Target, a rhodanese-like domain-containing protein from Pseudomaricurvus sp. HS19: MCAVASADEAPLAVTGATTITVPQARYLYERGAVFVDVRSREDWQAGHIRGALHLDFRNDFDLLQSITSIKADTPLVLYCESRHCLRSAYASLVSVLWGYQHVYYFRDGYFAWMLQDYPMTFRTVAGTLN

Starting design, a 69-residue minibinder: MSEELIEAVLAQAERMVEQYLEEALRRIRRARRRGRSKAEAFKELNEFLDELEAFLKLVKRAFEKLEKQ

The two are predicted to dock like this:
Amino acid sequence: MCAVASADEAPLAVTGATTITVPQARYLYERGAVFVDVRSREDWQAGHIRGALHLDFRNDFDLLQSITSIKADTPLVLYCESRHCLRSAYASLVSVLWGYQHVYYFRDGYFAWMLQDYPMTFRTVAGTLN
Amino acid sequence: MSEELIEAVLAQAERMVEQYLEEALRRIRRARRRGRSKAEAFKELNEFLDELEAFLKLVKRAFEKLEKQ
Repeated sequence: MCAVASADEAPLAVTGATTITVPQARYLYERGAVFVDVRSREDWQAGHIRGALHLDFRNDFDLLQSITSIKADTPLVLYCESRHCLRSAYASLVSVLWGYQHVYYFRDGYFAWMLQDYPMTFRTVAGTLN
Repeated sequence: MSEELIEAVLAQAERMVEQYLEEALRRIRRARRRGRSKAEAFKELNEFLDELEAFLKLVKRAFEKLEKQ
């Protein structure tokens, strides 16, 4: 069998979730949707969507169901670094399977958010503007 | 969750597992190639395998919940 290269990009859609664009993610942000960053702690600390909940896909994502303020009808926006990161698609599918009713798959992720200069928390490096 | 939604989710889970296995094979083959550090190649492979393990664990928990419904 010929080796098949992995897809260059994450799935375009996740069954039971809504794939959203950067402007749609911003709209949901302004309406109080819960943003869940599934990247590593190192990536999250370097910069993330302001107010996002950090649940590392590998180690922490199963804790989503333990957060009492997050209900089945809570709007959830799941994101990773970019459209090359599969973790937000996986997390979205798992969230649908877990019964969350308003799962938003933010496929373009933090990179797209950052390019629009939308609200972020990030580590400022002294002398960055030298 | 409707029977139609469950079936559609299962179909996608199947495709995601297939994609993941293809990527795992690709990383194993890269680790076998001569070139840069074997330690770096094994680190990249292990990080990916951790991600697969987490995905399978999370999916299993989801299906356990559906089994009880």

The site is a largely hydrophobic, helical surface of the target that includes Y90, L93, V94 and L97. It is bordered by the loop carrying A13 to T15 and by the region from F57 to D62, and the binder lays two helices across it. Each mutant is compared with the template, the best design up to that point. All structures and effects described here come from a structural model and, although plausible, remain untested predictions.

## Y20D

The Y20D mutant is predicted to bind better and becomes the template. The tyrosine, on the binder's first helix, only grazes target Y90, whereas aspartate lies against that ring and forms a hydrogen bond with it. A short acceptor appears to suit the target's phenolic hydroxyl better than a second bulky ring does.

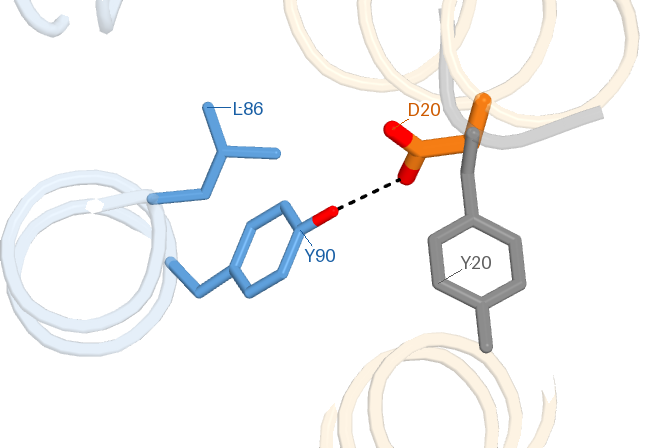
Y20D near target L86 and Y90, with the old side chain in gray, the new one in orange and target residues in blue. Only one of the repeated predictions is pictured each time, with dashes for its possible hydrogen bonds; the text follows the consensus of the predictions, so the two can differ.

## Q12L

With Q12L, predicted binding is far weaker. The glutamine, in the first helix, hydrogen-bonds to the backbone of target A13 and T15 and to the T15 side chain. Leucine can make none of these bonds, which may be why the model finds no reliable placement for the mutant.

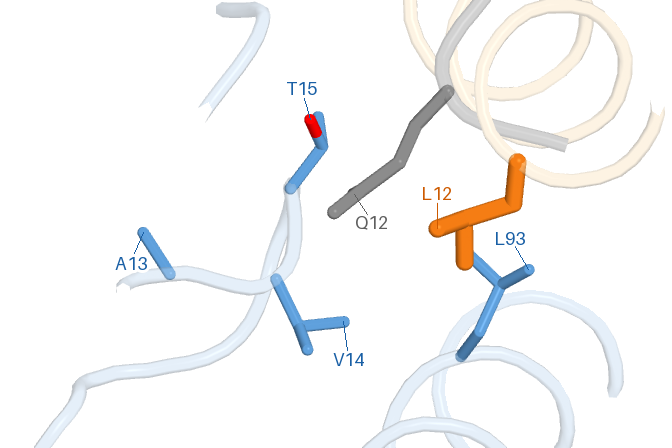
Q12L laid onto the template's pose, with target A13, V14, T15 and L93.

## R15H

R15H leaves predicted binding essentially unchanged, and the template stays. Neither arginine nor histidine holds a lasting contact with the target from this first-helix position. A salt bridge appears between binder E51 and target R58, without evident benefit.

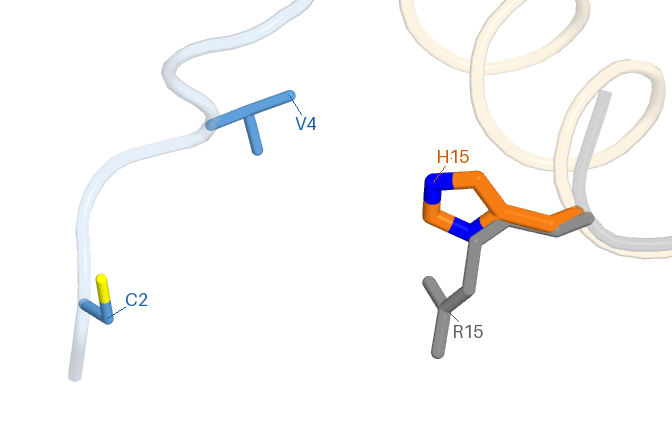
R15H, shown with target C2 and V4.

## F55D

F55D is expected to hurt severely. From the second helix, the phenylalanine sits among target F57, Y90, L93 and V94, and the mutant cannot be docked with confidence. Aspartate probably fails on two counts, leaving the hydrophobic hollow unfilled and bringing a charge into it.

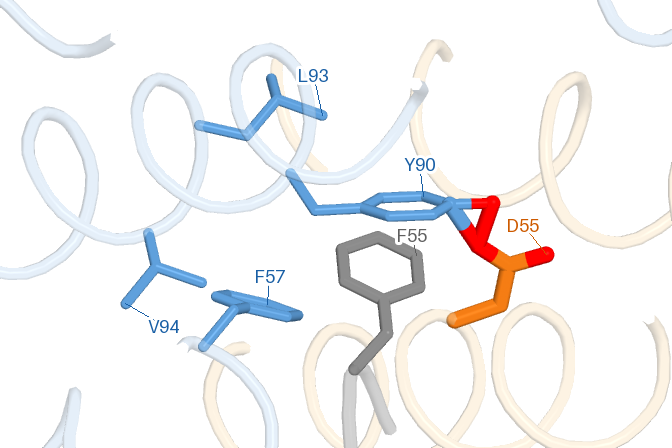
F55D among target F57, Y90, L93 and V94.

## V9L, R15M, Q19H and D20Y

Together, V9L, R15M, Q19H and D20Y are predicted to bind much worse. Along the first helix, L9 trades target L93 for V96, M15 reaches target M1 and C2, and H19 skims target L86. Restoring Y20 removes the hydrogen bond to target Y90. That loss is a plausible contributor, but the combination cannot assign blame to any one mutation.

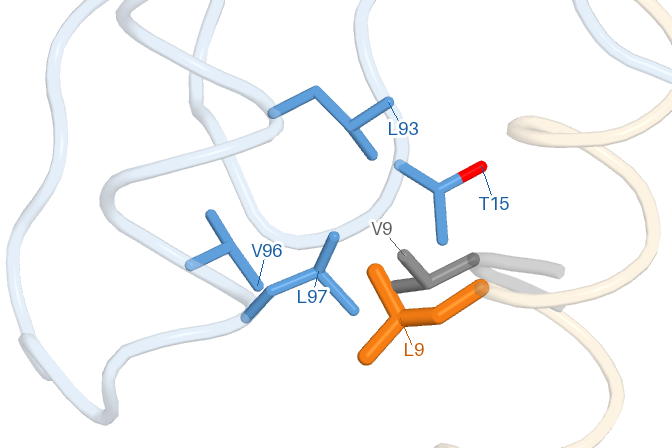
V9L within the combined mutant, with target T15, L93, V96 and L97.

## V9L

On its own, V9L is expected to help, and it is carried forward. Valine touches target T15, L93 and L97, while leucine keeps T15 and L97 and reaches V96 in place of L93. The longer side chain may fit this nonpolar edge more closely. The previous setback therefore probably arises from the other mutations or their combination.

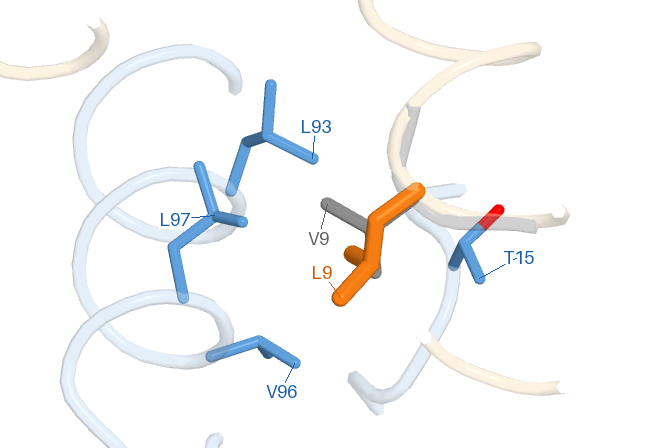
V9L alone, beside target T15, L93, V96 and L97.

## D20V

Predicted binding is weaker for D20V. Valine still rests against target Y90 but cannot hydrogen-bond to it, and binder M1 also loses target L97. Since both tyrosine and valine fare worse than aspartate, the polar bond seems to matter more than contact alone.

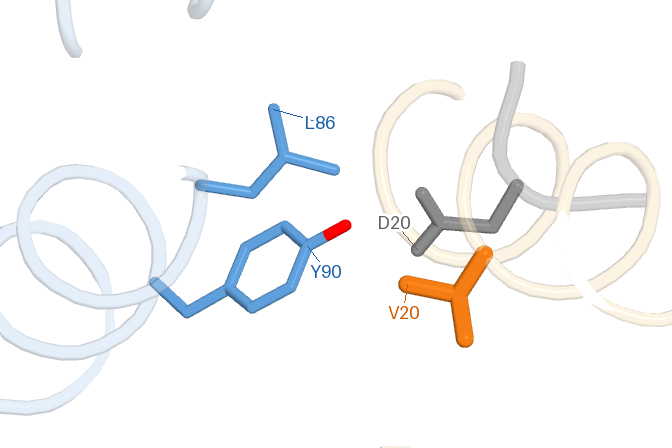
D20V next to target L86 and Y90.

## A54I

The A54I mutant is predicted to bind worse. Isoleucine meets the same target residues as alanine, F57 and R58, while binder L58 loses target F61 and binder Q12 loses target V14. The branched side chain may be too large for this spot on the second helix, nudging the binder out of position.

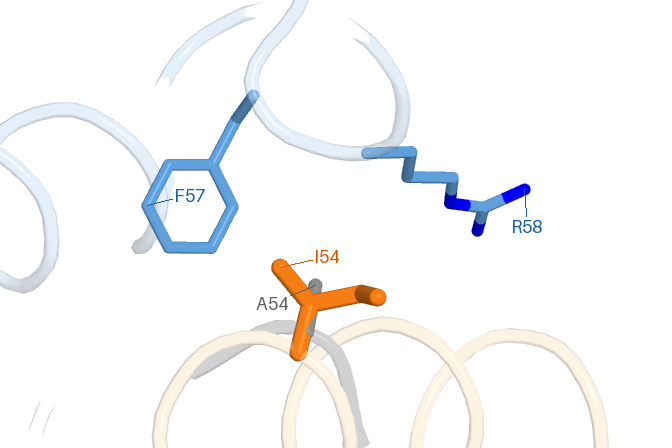
A54I facing target F57 and R58.

## L58V

L58V makes predicted binding far weaker. This second-helix leucine spans target F57, F61, D62, V94 and W98, and the shorter valine no longer reaches F61 or D62. Binder D20 and E51 lose packing as well, suggesting that the leucine's reach helps seat the whole interface.

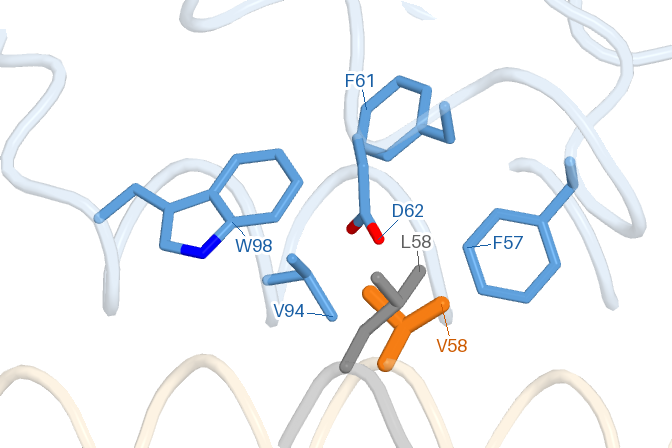
L58V with target F57, F61, D62, V94 and W98.

## F48D

F48D is expected to hurt. The phenylalanine, on the second helix, only brushes target L86 and Y90, and aspartate makes no persistent contact. New hydrogen bonds from binder M16 and Q19 do not compensate. The contacts explain little here, although the ring may support the binder's own core.

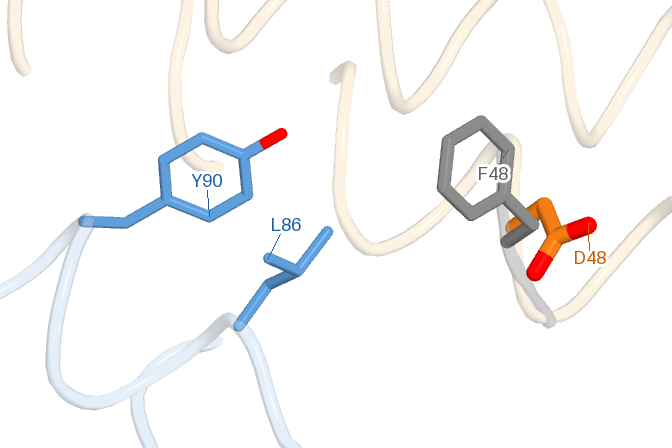
F48D near target L86 and Y90.

## E51D

Predicted binding is stronger with E51D, which joins the template. Both acids form salt bridges from the second helix to target R58 and R87, and the backbone of binder E47 now gains a hydrogen bond to R58. With the charge unchanged, the advantage may come from a shorter, less flexible side chain settling between the arginines.

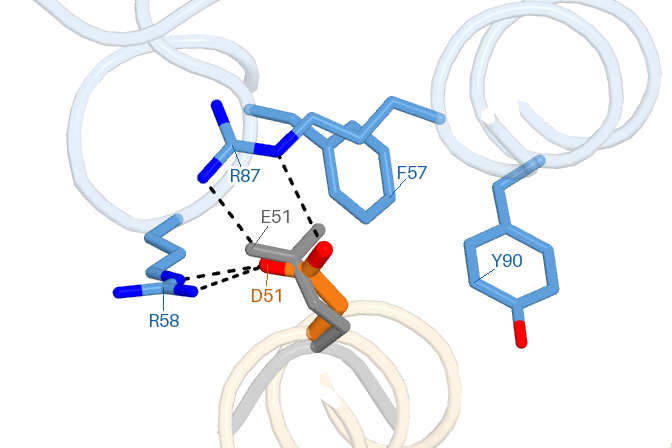
E51D with target F57, R58, R87 and Y90.

## L52N, F55L, A62R and F63Y

The mutant combining L52N, F55L, A62R and F63Y is predicted to bind far worse. No trustworthy pose emerges. In the template's second helix, L52 lightly touches target Y90, F55 fills the hydrophobic hollow, and A62 and F63 cover target L97. Shrinking F55 or bringing polar groups against L97 could each be costly, but their effects cannot be separated.

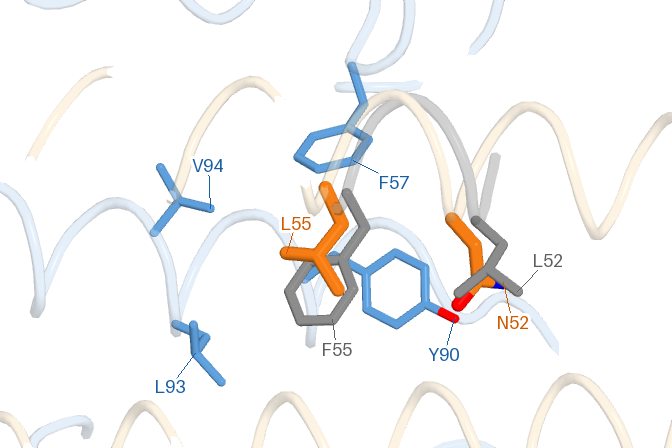
F55L and L52N, with target F57, Y90, L93 and V94.

## E47G

E47G has no appreciable effect on predicted binding and is not retained. This second-helix residue hydrogen-bonds to target R58 through its backbone, which glycine can also do. The glutamate side chain thus seems dispensable in this template.

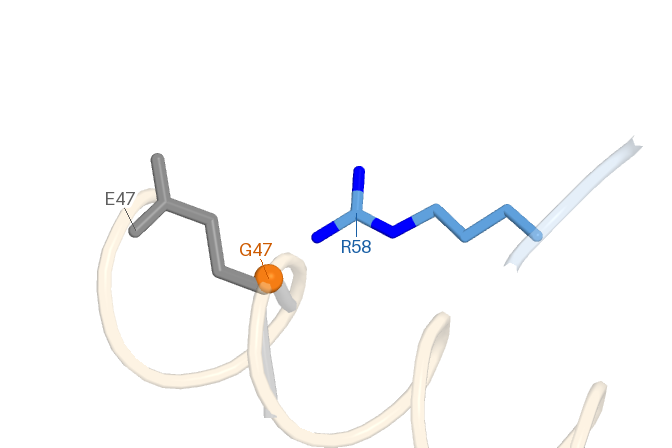
E47G beside target R58.

## E22R, E23M, L52A and L66I

Made together, E22R, E23M, L52A and L66I are expected to help, and all enter the template. On the first helix, M23 reaches target D8, E9 and L86, where glutamate had no stable contact. R22, A52 and I66 do not engage the target, the latter two giving up faint contacts with its Y90 and L97. Binder L9, Q12 and A13 also close onto target L93.

Replacing acids near the acidic target loop and adding nonpolar contact is a reasonable explanation, although no mutation is tested alone.

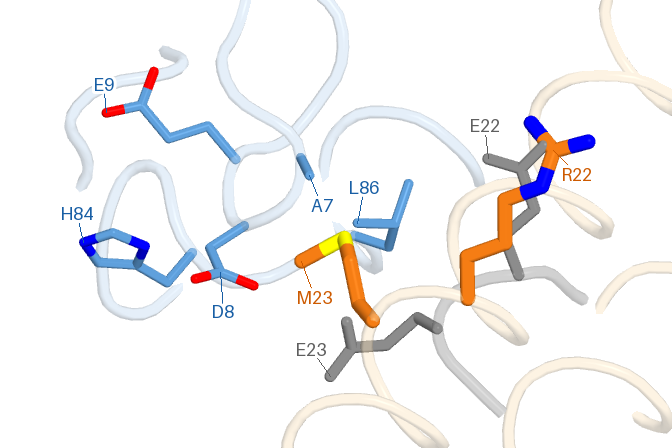
E23M and E22R, with the old binder laid onto the new pose, near target A7, D8, E9, H84 and L86.

## A24T

Predicted binding stays about the same with A24T, and the template is unchanged. Neither residue engages the target from this first-helix position. Binder E47 and D50 lose their salt bridges to target R58 at little apparent cost, hinting that these are secondary.

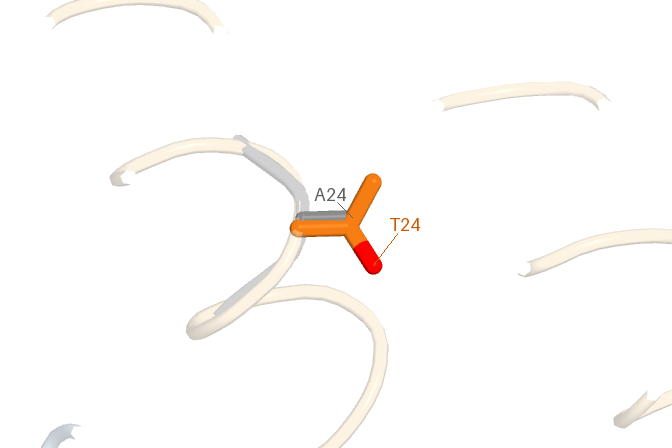
A24T, with no target residue close enough to be drawn.

## D51P

D51P is predicted to bind worse. Proline lies against target R58, R87 and Y90, but the aspartate's salt bridges to both arginines disappear, as does the one from binder E47 to R58. Losing the charge is the likely cause, and proline may also distort the second helix.

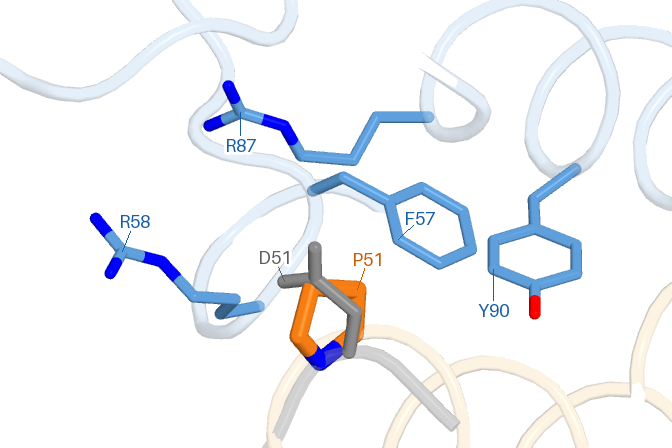
D51P with target F57, R58, R87 and Y90.

## Q12E

Q12E is roughly neutral for predicted binding and is not adopted. Glutamate keeps the hydrogen bonds to the backbone and side chain of target T15, while losing the one to target A13. Set beside the leucine mutant, this suggests that bonding to T15 is the main requirement at position 12.

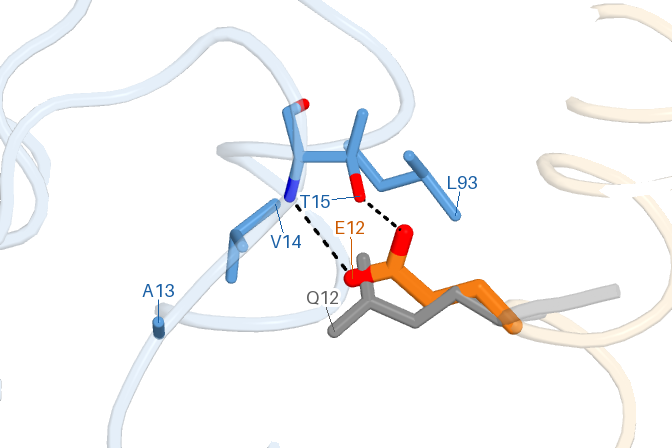
Q12E against target A13, V14, T15 and L93.

## M16L

With M16L, predicted binding hardly changes, so methionine stays. Leucine keeps target P11, A89 and Y90 but no longer reaches V14 or L93. This first-helix position appears to tolerate a somewhat shorter hydrophobic side chain.

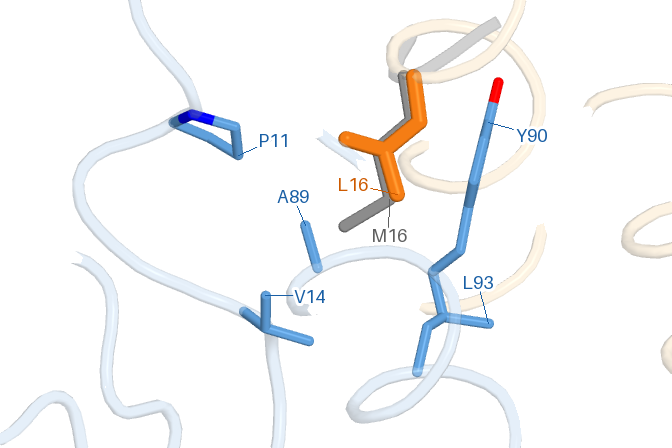
M16L among target P11, V14, A89, Y90 and L93.

## Q12E, Q19I, R26V and E47G

Combining Q12E, Q19I, R26V and E47G weakens predicted binding. E12 again bonds to target T15. On the first helix, I19 exchanges a hydrogen bond to the target E9 backbone for contact with P11 and L86, and V26 loses the salt bridge to target D8. G47 replaces a salt bridge to target R58 with a backbone hydrogen bond.

Q12E and E47G are each neutral alone, the latter in an earlier template. Suspicion therefore falls on Q19I and R26V, although the losses may simply accumulate.

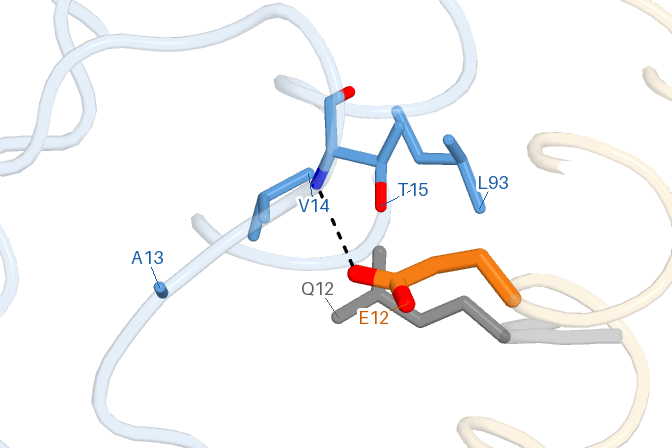
Q12E within the combined mutant, with target A13, V14, T15 and L93.

## The final design

The best design carries V9L, Y20D, E22R, E23M, E51D, L52A and L66I. It is predicted to bind far better than the starting design, with a confidently modelled interface.

Final sequence: MSEELIEALLAQAERMVEQDLRMALRRIRRARRRGRSKAEAFKELNEFLDDAEAFLKLVKRAFEKIEKQ

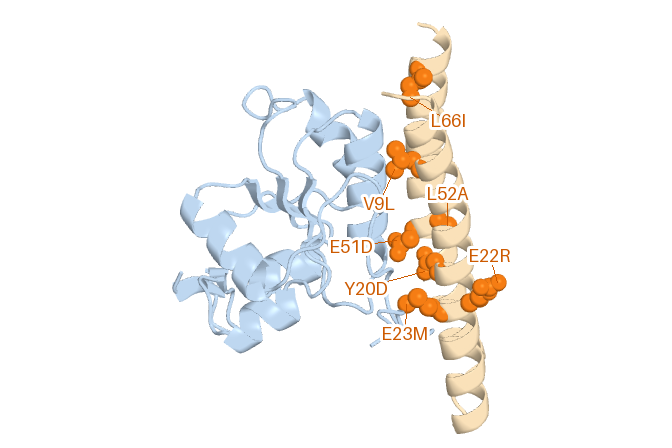
The final complex, with the target in pale blue, the binder in pale orange and side chains that differ from the start as orange spheres.

## What the target wants

The predictions favor a hydrophobic center, with binder F55 among target F57, Y90, L93 and V94, and binder L58 extending to target F61. Leucine at binder position 9 covers target V96 and L97, methionine or leucine serves at 16, and alanine is preferred to isoleucine at 54.

Around this center, the model favors well-placed polar groups: glutamine or glutamate at 12 for target T15, aspartate at 20 for target Y90, and aspartate at 51 for target R58 and R87. Binder Q19, M23 and R26 suit the acidic target loop at D8 and E9, although their support comes only from combined mutants. Binder positions 15, 24 and 47 tolerate the single substitutions tried.

The changes expected to hurt are an aspartate at 55 or 48, a shorter side chain at 58, added bulk at 54, and nonpolar replacements that remove the hydrogen bonds or salt bridges at 12, 20 and 51.